# Fitting a nanobody to the loops of alkylmercury lyase

This site on alkylmercury lyase from Actinomycetota posed a mixed chemical problem. It consisted mostly of loops, where nonpolar side chains lay among charged groups and backbone amides. A binder had to cover the greasy parts while compensating any polar groups it stripped of water.

Target sequence: MIEVLYFDGCPSHEVFMPRLRALLDAAGIEDPIHEQAVETDVDAQAHRFLGSPTLRIDGVDVDPTAAHPTDYGLQCRLYPTPDGVRGTPPDEWILAALQRRGAALTAD

Starting nanobody (VHH) sequence: QLQLVESGGGLVQAGGSLRLSCTASGSVVFWGWFRQGPGKEREFVAYIYLSSGSTYYADSVKGRFTISRDNAKNTLYLQMNSLKSEDTAVYYCAAVRSYYDLENVWGKGTRVTVSS

Predicted starting complex, target first:
Amino acid sequence: MIEVLYFDGCPSHEVFMPRLRALLDAAGIEDPIHEQAVETDVDAQAHRFLGSPTLRIDGVDVDPTAAHPTDYGLQCRLYPTPDGVRGTPPDEWILAALQRRGAALTAD
Amino acid sequence: QLQLVESGGGLVQAGGSLRLSCTASGSVVFWGWFRQGPGKEREFVAYIYLSSGSTYYADSVKGRFTISRDNAKNTLYLQMNSLKSEDTAVYYCAAVRSYYDLENVWGKGTRVTVSS
């Protein structure tokens, strides 16, 4: 399952969705993207929502360090990458998560 | 317009320590340090999430460098201990002003030279 959690108050979600679709298409992945709006602080806590947008592949955040932060909230998310700060996950993290998904299917 | 001014660079012997400072002219939502060594690509060093205070370090500096901030002075620090020759670089402060303007703002850099 490819799932995007978002908060309408943050601008990065709007540019992320077409980029994610294009990346999936280029990789030959036809899976639908399941979008989930996070509308309240209670929902943010329940979804362990670090900020908009959040991308989960088979329930796992594409940011390999996402298990450590607990600052959940109705907020925008910033991604500190080696090249600078971005408002969306870098392609490299998304592709690595998709590769782990493929490797899990071929392993015992 | 947001401006970032680094200071504290200089020449230091291997094994020594140095503290870099970065003063911001306005509010930021993300703040961090990057560096570029001679003939190398720029790389991140450390950053701090301002909402939570959570910190993250590149593997090459973990355990030796500490990032911190002083809200009253609107200043970010990088304490560098156990310096090695491979830490020689121009160190850049970088920040983002708001969630609605994610363009990175960079300082002009401060040079650190670690001699043997």

Residues are numbered sequentially along each chain, not by an antibody scheme. Every structure and every gain, loss or neutral effect was computed, not measured.

## Candidate 1: Y49R

Binder Tyr49 lay against target Leu78 and hydrogen-bonded to its backbone. With Y49R, predicted binding was essentially untouched. Arginine still touched Leu78 and formed a salt bridge with target Asp71, but the backbone bond disappeared, as did binder Ser52's bond to Asp71. Gains and losses may have cancelled, and the starting sequence remained the working design.

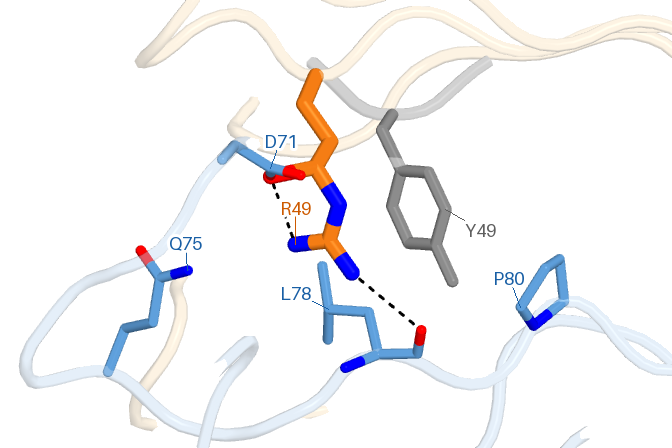
Y49R, with the old side chain gray, the new one orange, and target Asp71, Gln75, Leu78 and Pro80 blue. In every panel, a dashed line is a polar contact in that particular model; the text goes by what most predictions agree on, which may be fewer bonds.

## Candidate 2: L102F

Binder Leu102 only grazed target Ser12, Leu78, Val85 and Gly87. Per the model, L102F probably left recognition intact, and it was not kept. The ring settled against target Leu78, Arg86 and Gly87, but binder Ser52 lost hold of target Asp71, perhaps offsetting the added packing.

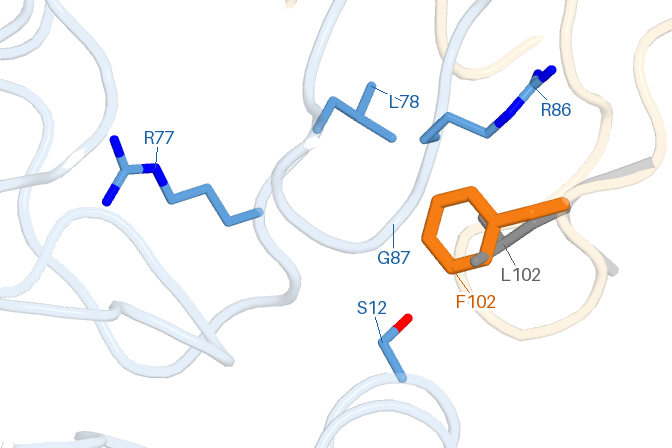
L102F beside target Ser12, Leu78, Arg86 and Gly87.

## Candidate 3: F30I

Binder Phe30 rested on target Leu78 and Val85. In silico, F30I raised affinity, and it entered the working design. Isoleucine kept both partners, while binder Tyr47 reached Val85 and hydrogen-bonded to the target backbone at Thr81 and Gly84. The smaller side chain may have allowed closer seating, although binder Ser52, Tyr99 and Tyr100 lost some packing.

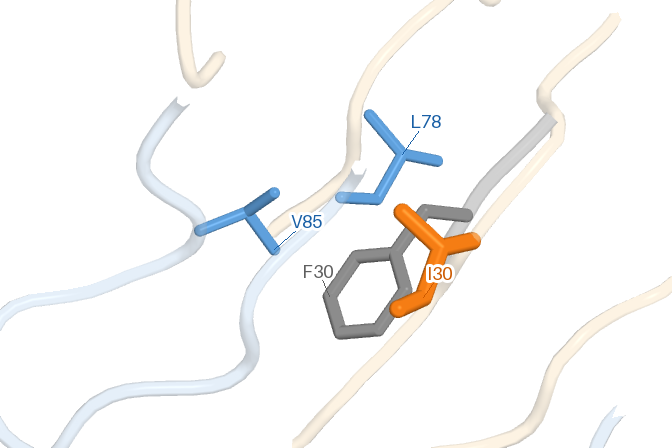
F30I near target Leu78 and Val85, with the old binder laid onto the new pose.

## Candidate 4: Y99L

Binder Tyr99 hydrogen-bonded to target Asp71, touched Gln75 and Leu78, and paired backbones with Cys76. Compared with the working design, Y99L showed a predicted loss of affinity and was dropped. No reliable pose emerged, but losing the hydroxyl and flat ring plausibly mattered.

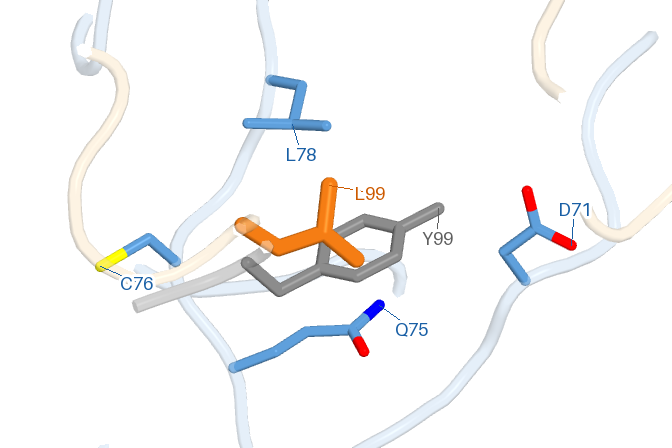
Y99L laid onto the earlier pose, near target Asp71, Gln75, Cys76 and Leu78.

## Candidate 5: N104D

Binder Asn104 touched target Val85 and hydrogen-bonded to its backbone. N104D rendered the modelled binder far less potent, so asparagine stayed. The variant could not be placed confidently. Aspartate has a similar shape but cannot donate a hydrogen bond, and its charge may have been costly to bury.

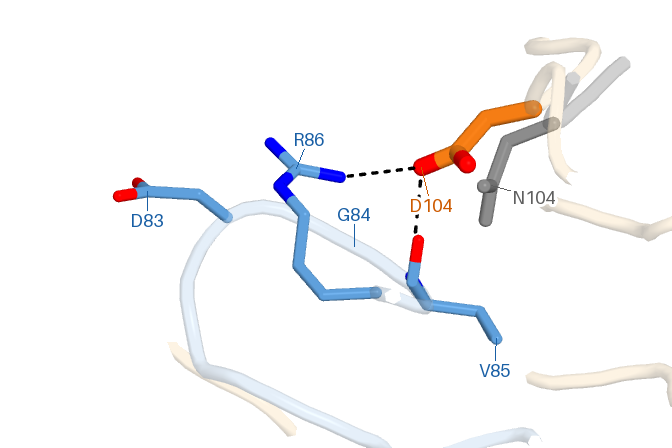
N104D beside target Asp83, Gly84, Val85 and Arg86.

## Candidate 6: Y49R and R97E

Binder Tyr49 now touched target Pro69 and bonded to the Leu78 backbone, while binder Arg97 had no steady partner. Predicted binding after Y49R and R97E was better than that of the working design, and both were carried forward.

In a shifted pose, Arg49 lay along target Gln75 and Leu78 and hydrogen-bonded to the Cys76 backbone. Glu97 made no lasting contact. Binder Phe34 reached target Val85, and binder Glu41 and Arg42 took over from Phe44 at target Pro82, while binder Tyr47 lost its bonds to the target backbone. This candidate alone could not assign credit to either replacement.

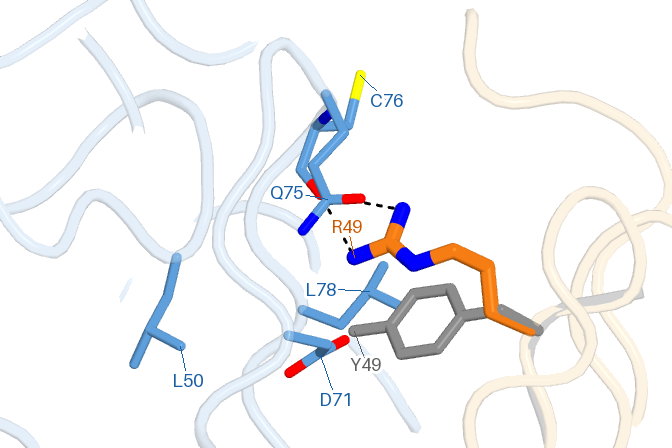
Y49R near target Gln75, Cys76 and Leu78, with the old binder laid onto the new pose.

## Candidate 7: R49V

Binder Arg49 engaged target Gln75, Cys76 and Leu78. With R49V, predicted binding was severely compromised, and arginine stayed. Valine merely brushed Leu78, probably being too short, and offered no side-chain hydrogen bond. Binder Tyr56 and Tyr99 also lost packing, and a new salt bridge from binder Arg42 to target Asp83 did not compensate.

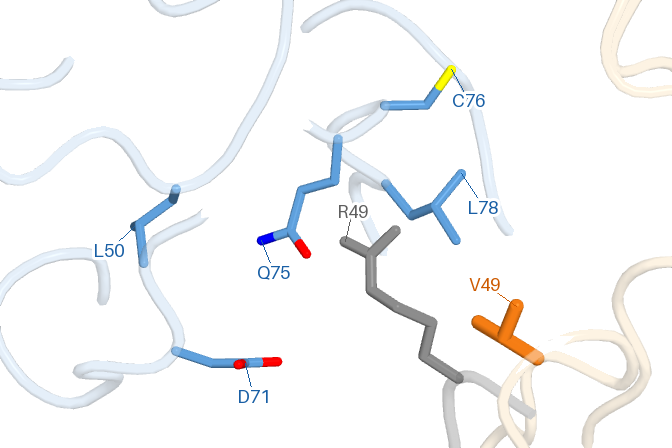
R49V beside target Gln75, Cys76 and Leu78.

## Candidate 8: R49Y

R49Y restored tyrosine where binder Arg49 met target Gln75, Cys76 and Leu78. Per the model, it greatly impaired recognition, and it was discarded. No dependable pose was found. Because binder Glu97 remained, this reversal suggested that arginine was needed in this background and that bulk alone was insufficient.

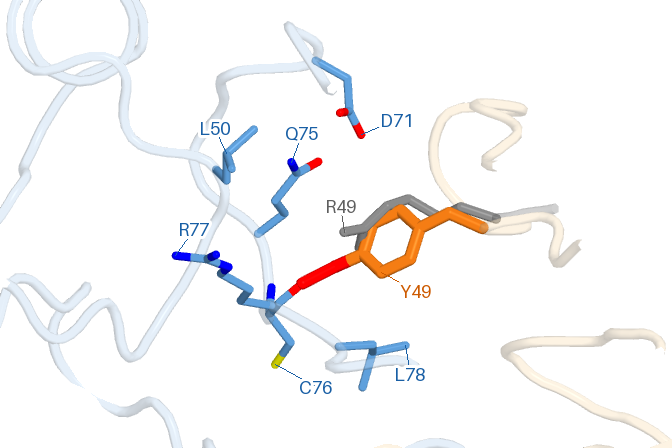
R49Y beside target Gln75, Cys76, Arg77 and Leu78.

## Candidate 9: Y56I and Y99D

Binder Tyr56 hydrogen-bonded to target Thr65 and lay against Pro69 and Pro80, while binder Tyr99 touched target Cys76. In silico, Y56I with Y99D lowered affinity, and neither was kept. Asp99 still touched Cys76, but Ile56 retained only Pro69. Those lost contacts offered a possible cause, though either replacement could have contributed.

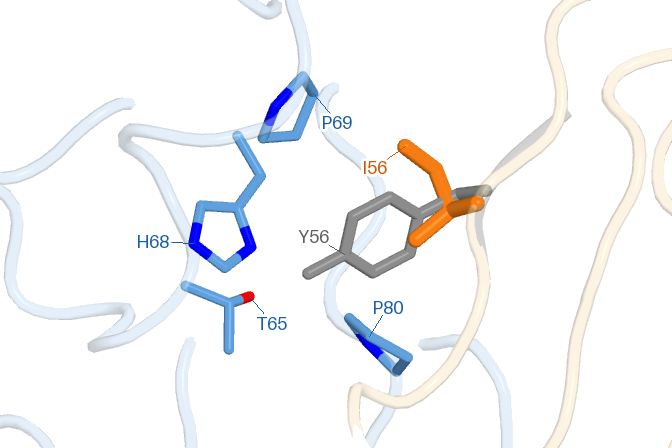
Y56I beside target Thr65, His68, Pro69 and Pro80.

## Candidate 10: Y47M and N104V

Binder Tyr47 covered target Leu78, Pro80 and Val85, while binder Asn104 touched target Gly84 and bonded to the Val85 backbone. Against the working design, Y47M with N104V showed a large predicted loss of affinity and was dropped. No trustworthy pose resulted, and the effects of removing the ring and the amide could not be separated.

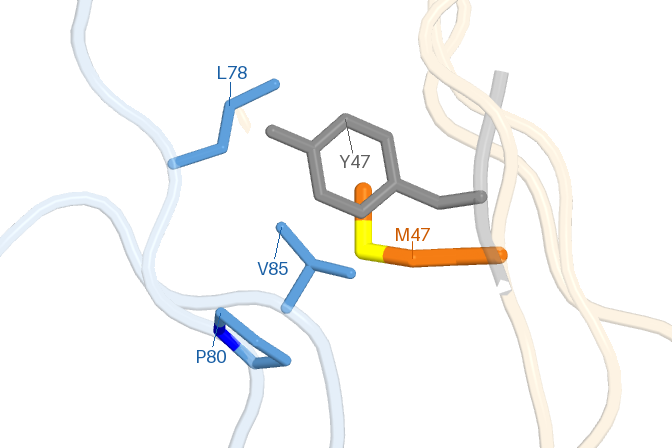
Y47M beside target Leu78, Pro80 and Val85.

## Candidate 11: I30F and S54N

Binder Ile30 sat on target Leu78 and Val85, and binder Ser54 touched target Asp71. I30F with S54N rendered the modelled binder far less potent, and the pair was rejected. Both new residues kept those partners, while binder Phe34 lost Val85. That small change hardly explained the drop, although the earlier F30I result cast suspicion on the ring.

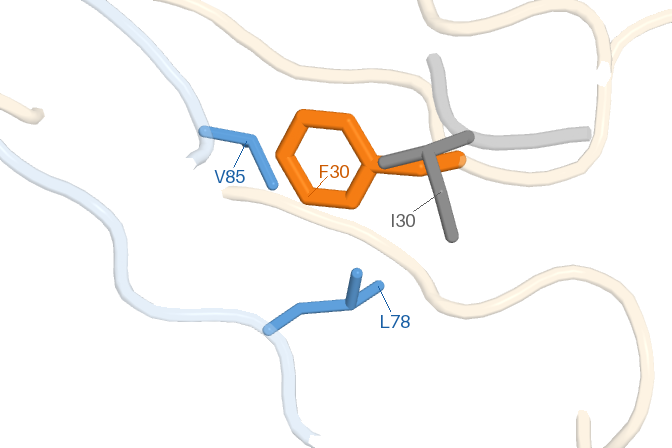
I30F beside target Leu78 and Val85.

## Candidate 12: Y56I

Y56I alone replaced the binder tyrosine spanning target Thr65, Pro69 and Pro80. Predicted binding was worse than that of the working design, so Tyr56 stayed. Isoleucine again held only Pro69, and binder Leu102 slipped off target Gly87. Tyrosine probably fitted because its hydroxyl reached the threonine while its ring covered the prolines.

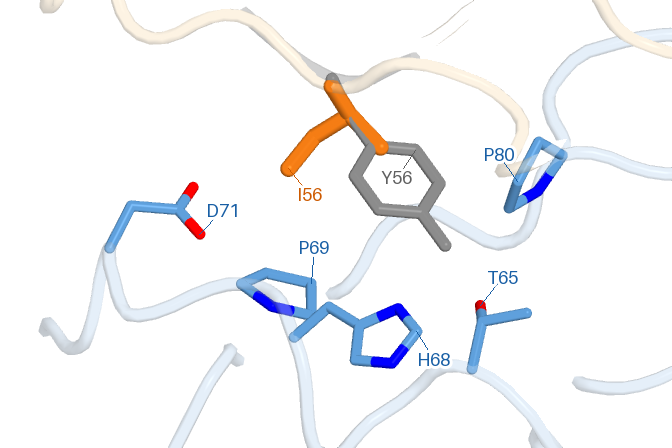
Y56I beside target Thr65, Pro69, Asp71 and Pro80.

## Candidate 13: N104V

Binder Asn104 met target Gly84 and the Val85 backbone. With N104V alone, predicted binding was badly compromised, and the replacement was dropped. The pose was uncertain, but valine, like aspartate, lacks a side-chain hydrogen-bond donor, which suggested a shared cause.

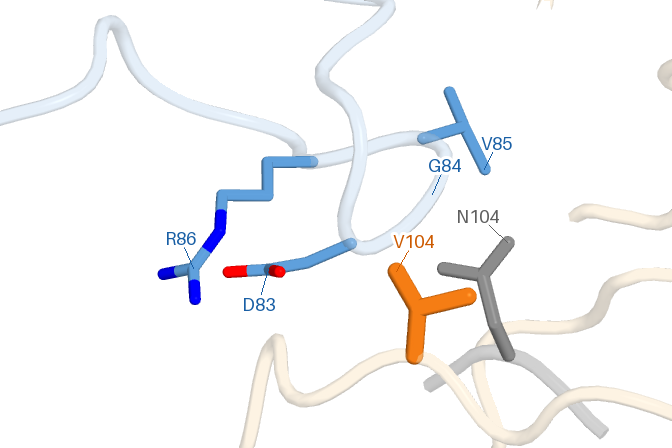
N104V beside target Asp83, Gly84, Val85 and Arg86.

## Candidate 14: E103W

Binder Glu103 formed a salt bridge with target Arg86. Per the model, E103W sharply impaired recognition, so glutamate stayed. No convincing pose emerged. Losing the charge pair, accommodating a bulky indole, or both could have been responsible.

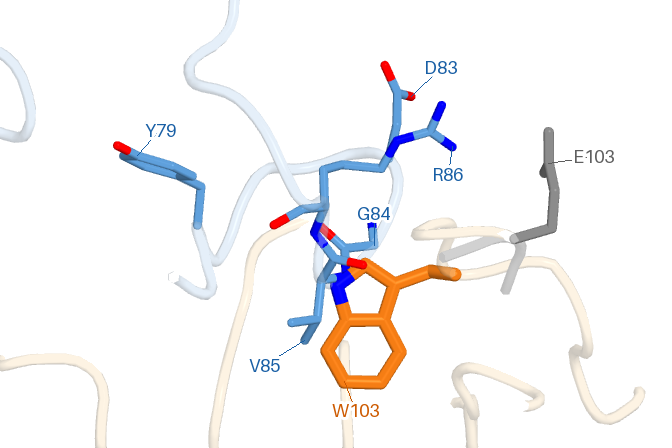
E103W laid onto the earlier pose, near target Tyr79, Val85 and Arg86.

## Candidate 15: L102F

Binder Leu102 now rested on target Gly87. In silico, L102F raised affinity, and it joined the working design. Phenylalanine spread across target Leu78, Val85, Arg86 and Gly87, probably burying more surface. Unlike in candidate 2, it reached Val85 and cost no contacts elsewhere, which may explain the different outcome.

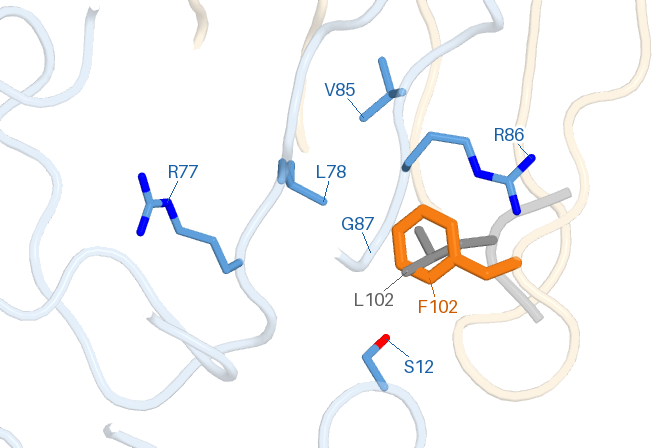
L102F beside target Leu78, Val85, Arg86 and Gly87.

## Candidate 16: N104V

With binder Phe102 in place, Asn104 still touched target Gly84 and bonded to the Val85 backbone. Compared with the working design, N104V showed a large computed loss of affinity and was discarded. It gave no reliable pose, and the added ring apparently could not make up for the missing amide.

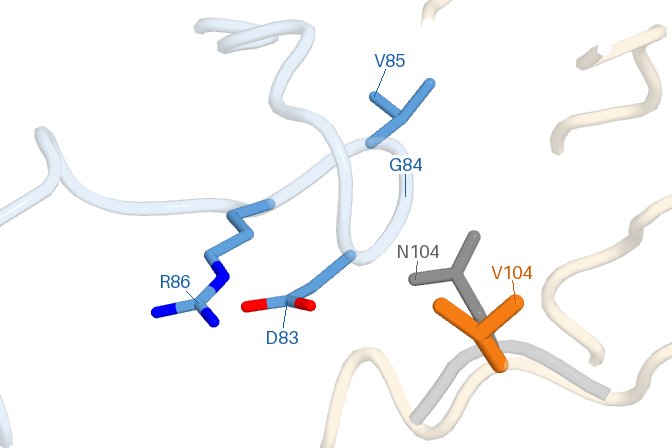
N104V near target Gly84, Val85 and Arg86.

## Candidate 17: I30L and N104Y

Binder Ile30 contacted target Leu78 and Val85, and binder Asn104 engaged target Gly84 and Val85. I30L with N104Y rendered the modelled binder far less potent, and neither was kept. Its placement was unresolved. Earlier results made the loss of asparagine the likelier cause, but leucine was never tested alone.

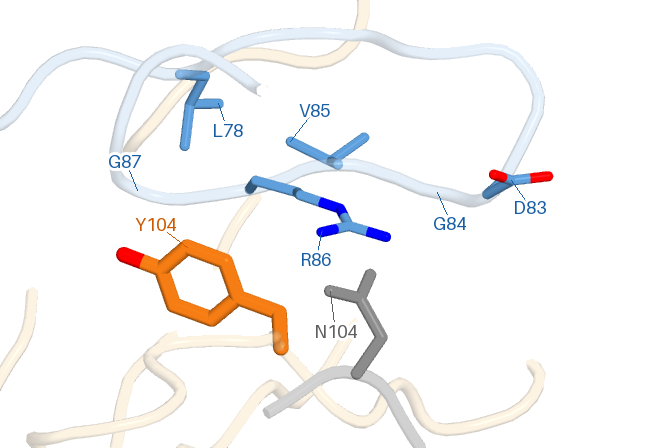
N104Y beside target Leu78, Gly84, Val85 and Arg86.

## The final design: F30I, Y49R, R97E and L102F

Candidate 15 was the best overall. Its predicted binding was far better than that of the starting nanobody, and its interface was modelled with moderate confidence.

Final sequence: QLQLVESGGGLVQAGGSLRLSCTASGSVVIWGWFRQGPGKEREFVAYIRLSSGSTYYADSVKGRFTISRDNAKNTLYLQMNSLKSEDTAVYYCAAVESYYDFENVWGKGTRVTVSS

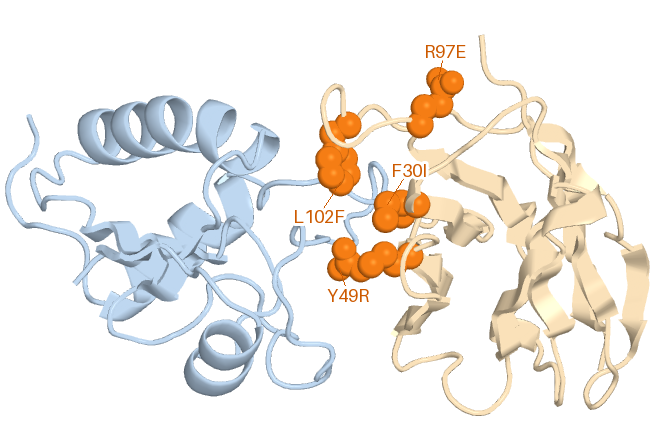
The final complex, with the target pale blue, the binder pale orange and side chains that differ from the start as orange spheres.

## What this target wants from a binder

The predictions favored nonpolar cover over target Leu78 and Val85, supplied by a compact isoleucine at binder position 30 and a phenylalanine at 102, alongside binder Tyr47 and Phe34.

Around that patch, they favored side chains that both pack and hydrogen-bond: binder Arg49 to the target Cys76 backbone, binder Asn104 to the target Val85 backbone, and binder Tyr56 to target Thr65. Binder Tyr99 and Glu103 also appeared worth keeping, although the Glu103 salt bridge was not among the final contacts. The contribution of binder Glu97 remained unresolved.

The predictions argued against valine or tyrosine at binder position 49 once the pose had shifted, isoleucine at 56, leucine at 99, tryptophan at 103, and every tested departure from Asn104. These preferences depended on context, since Y49R and L102F each looked neutral in the starting nanobody, yet both belonged to the design with the best predicted binding.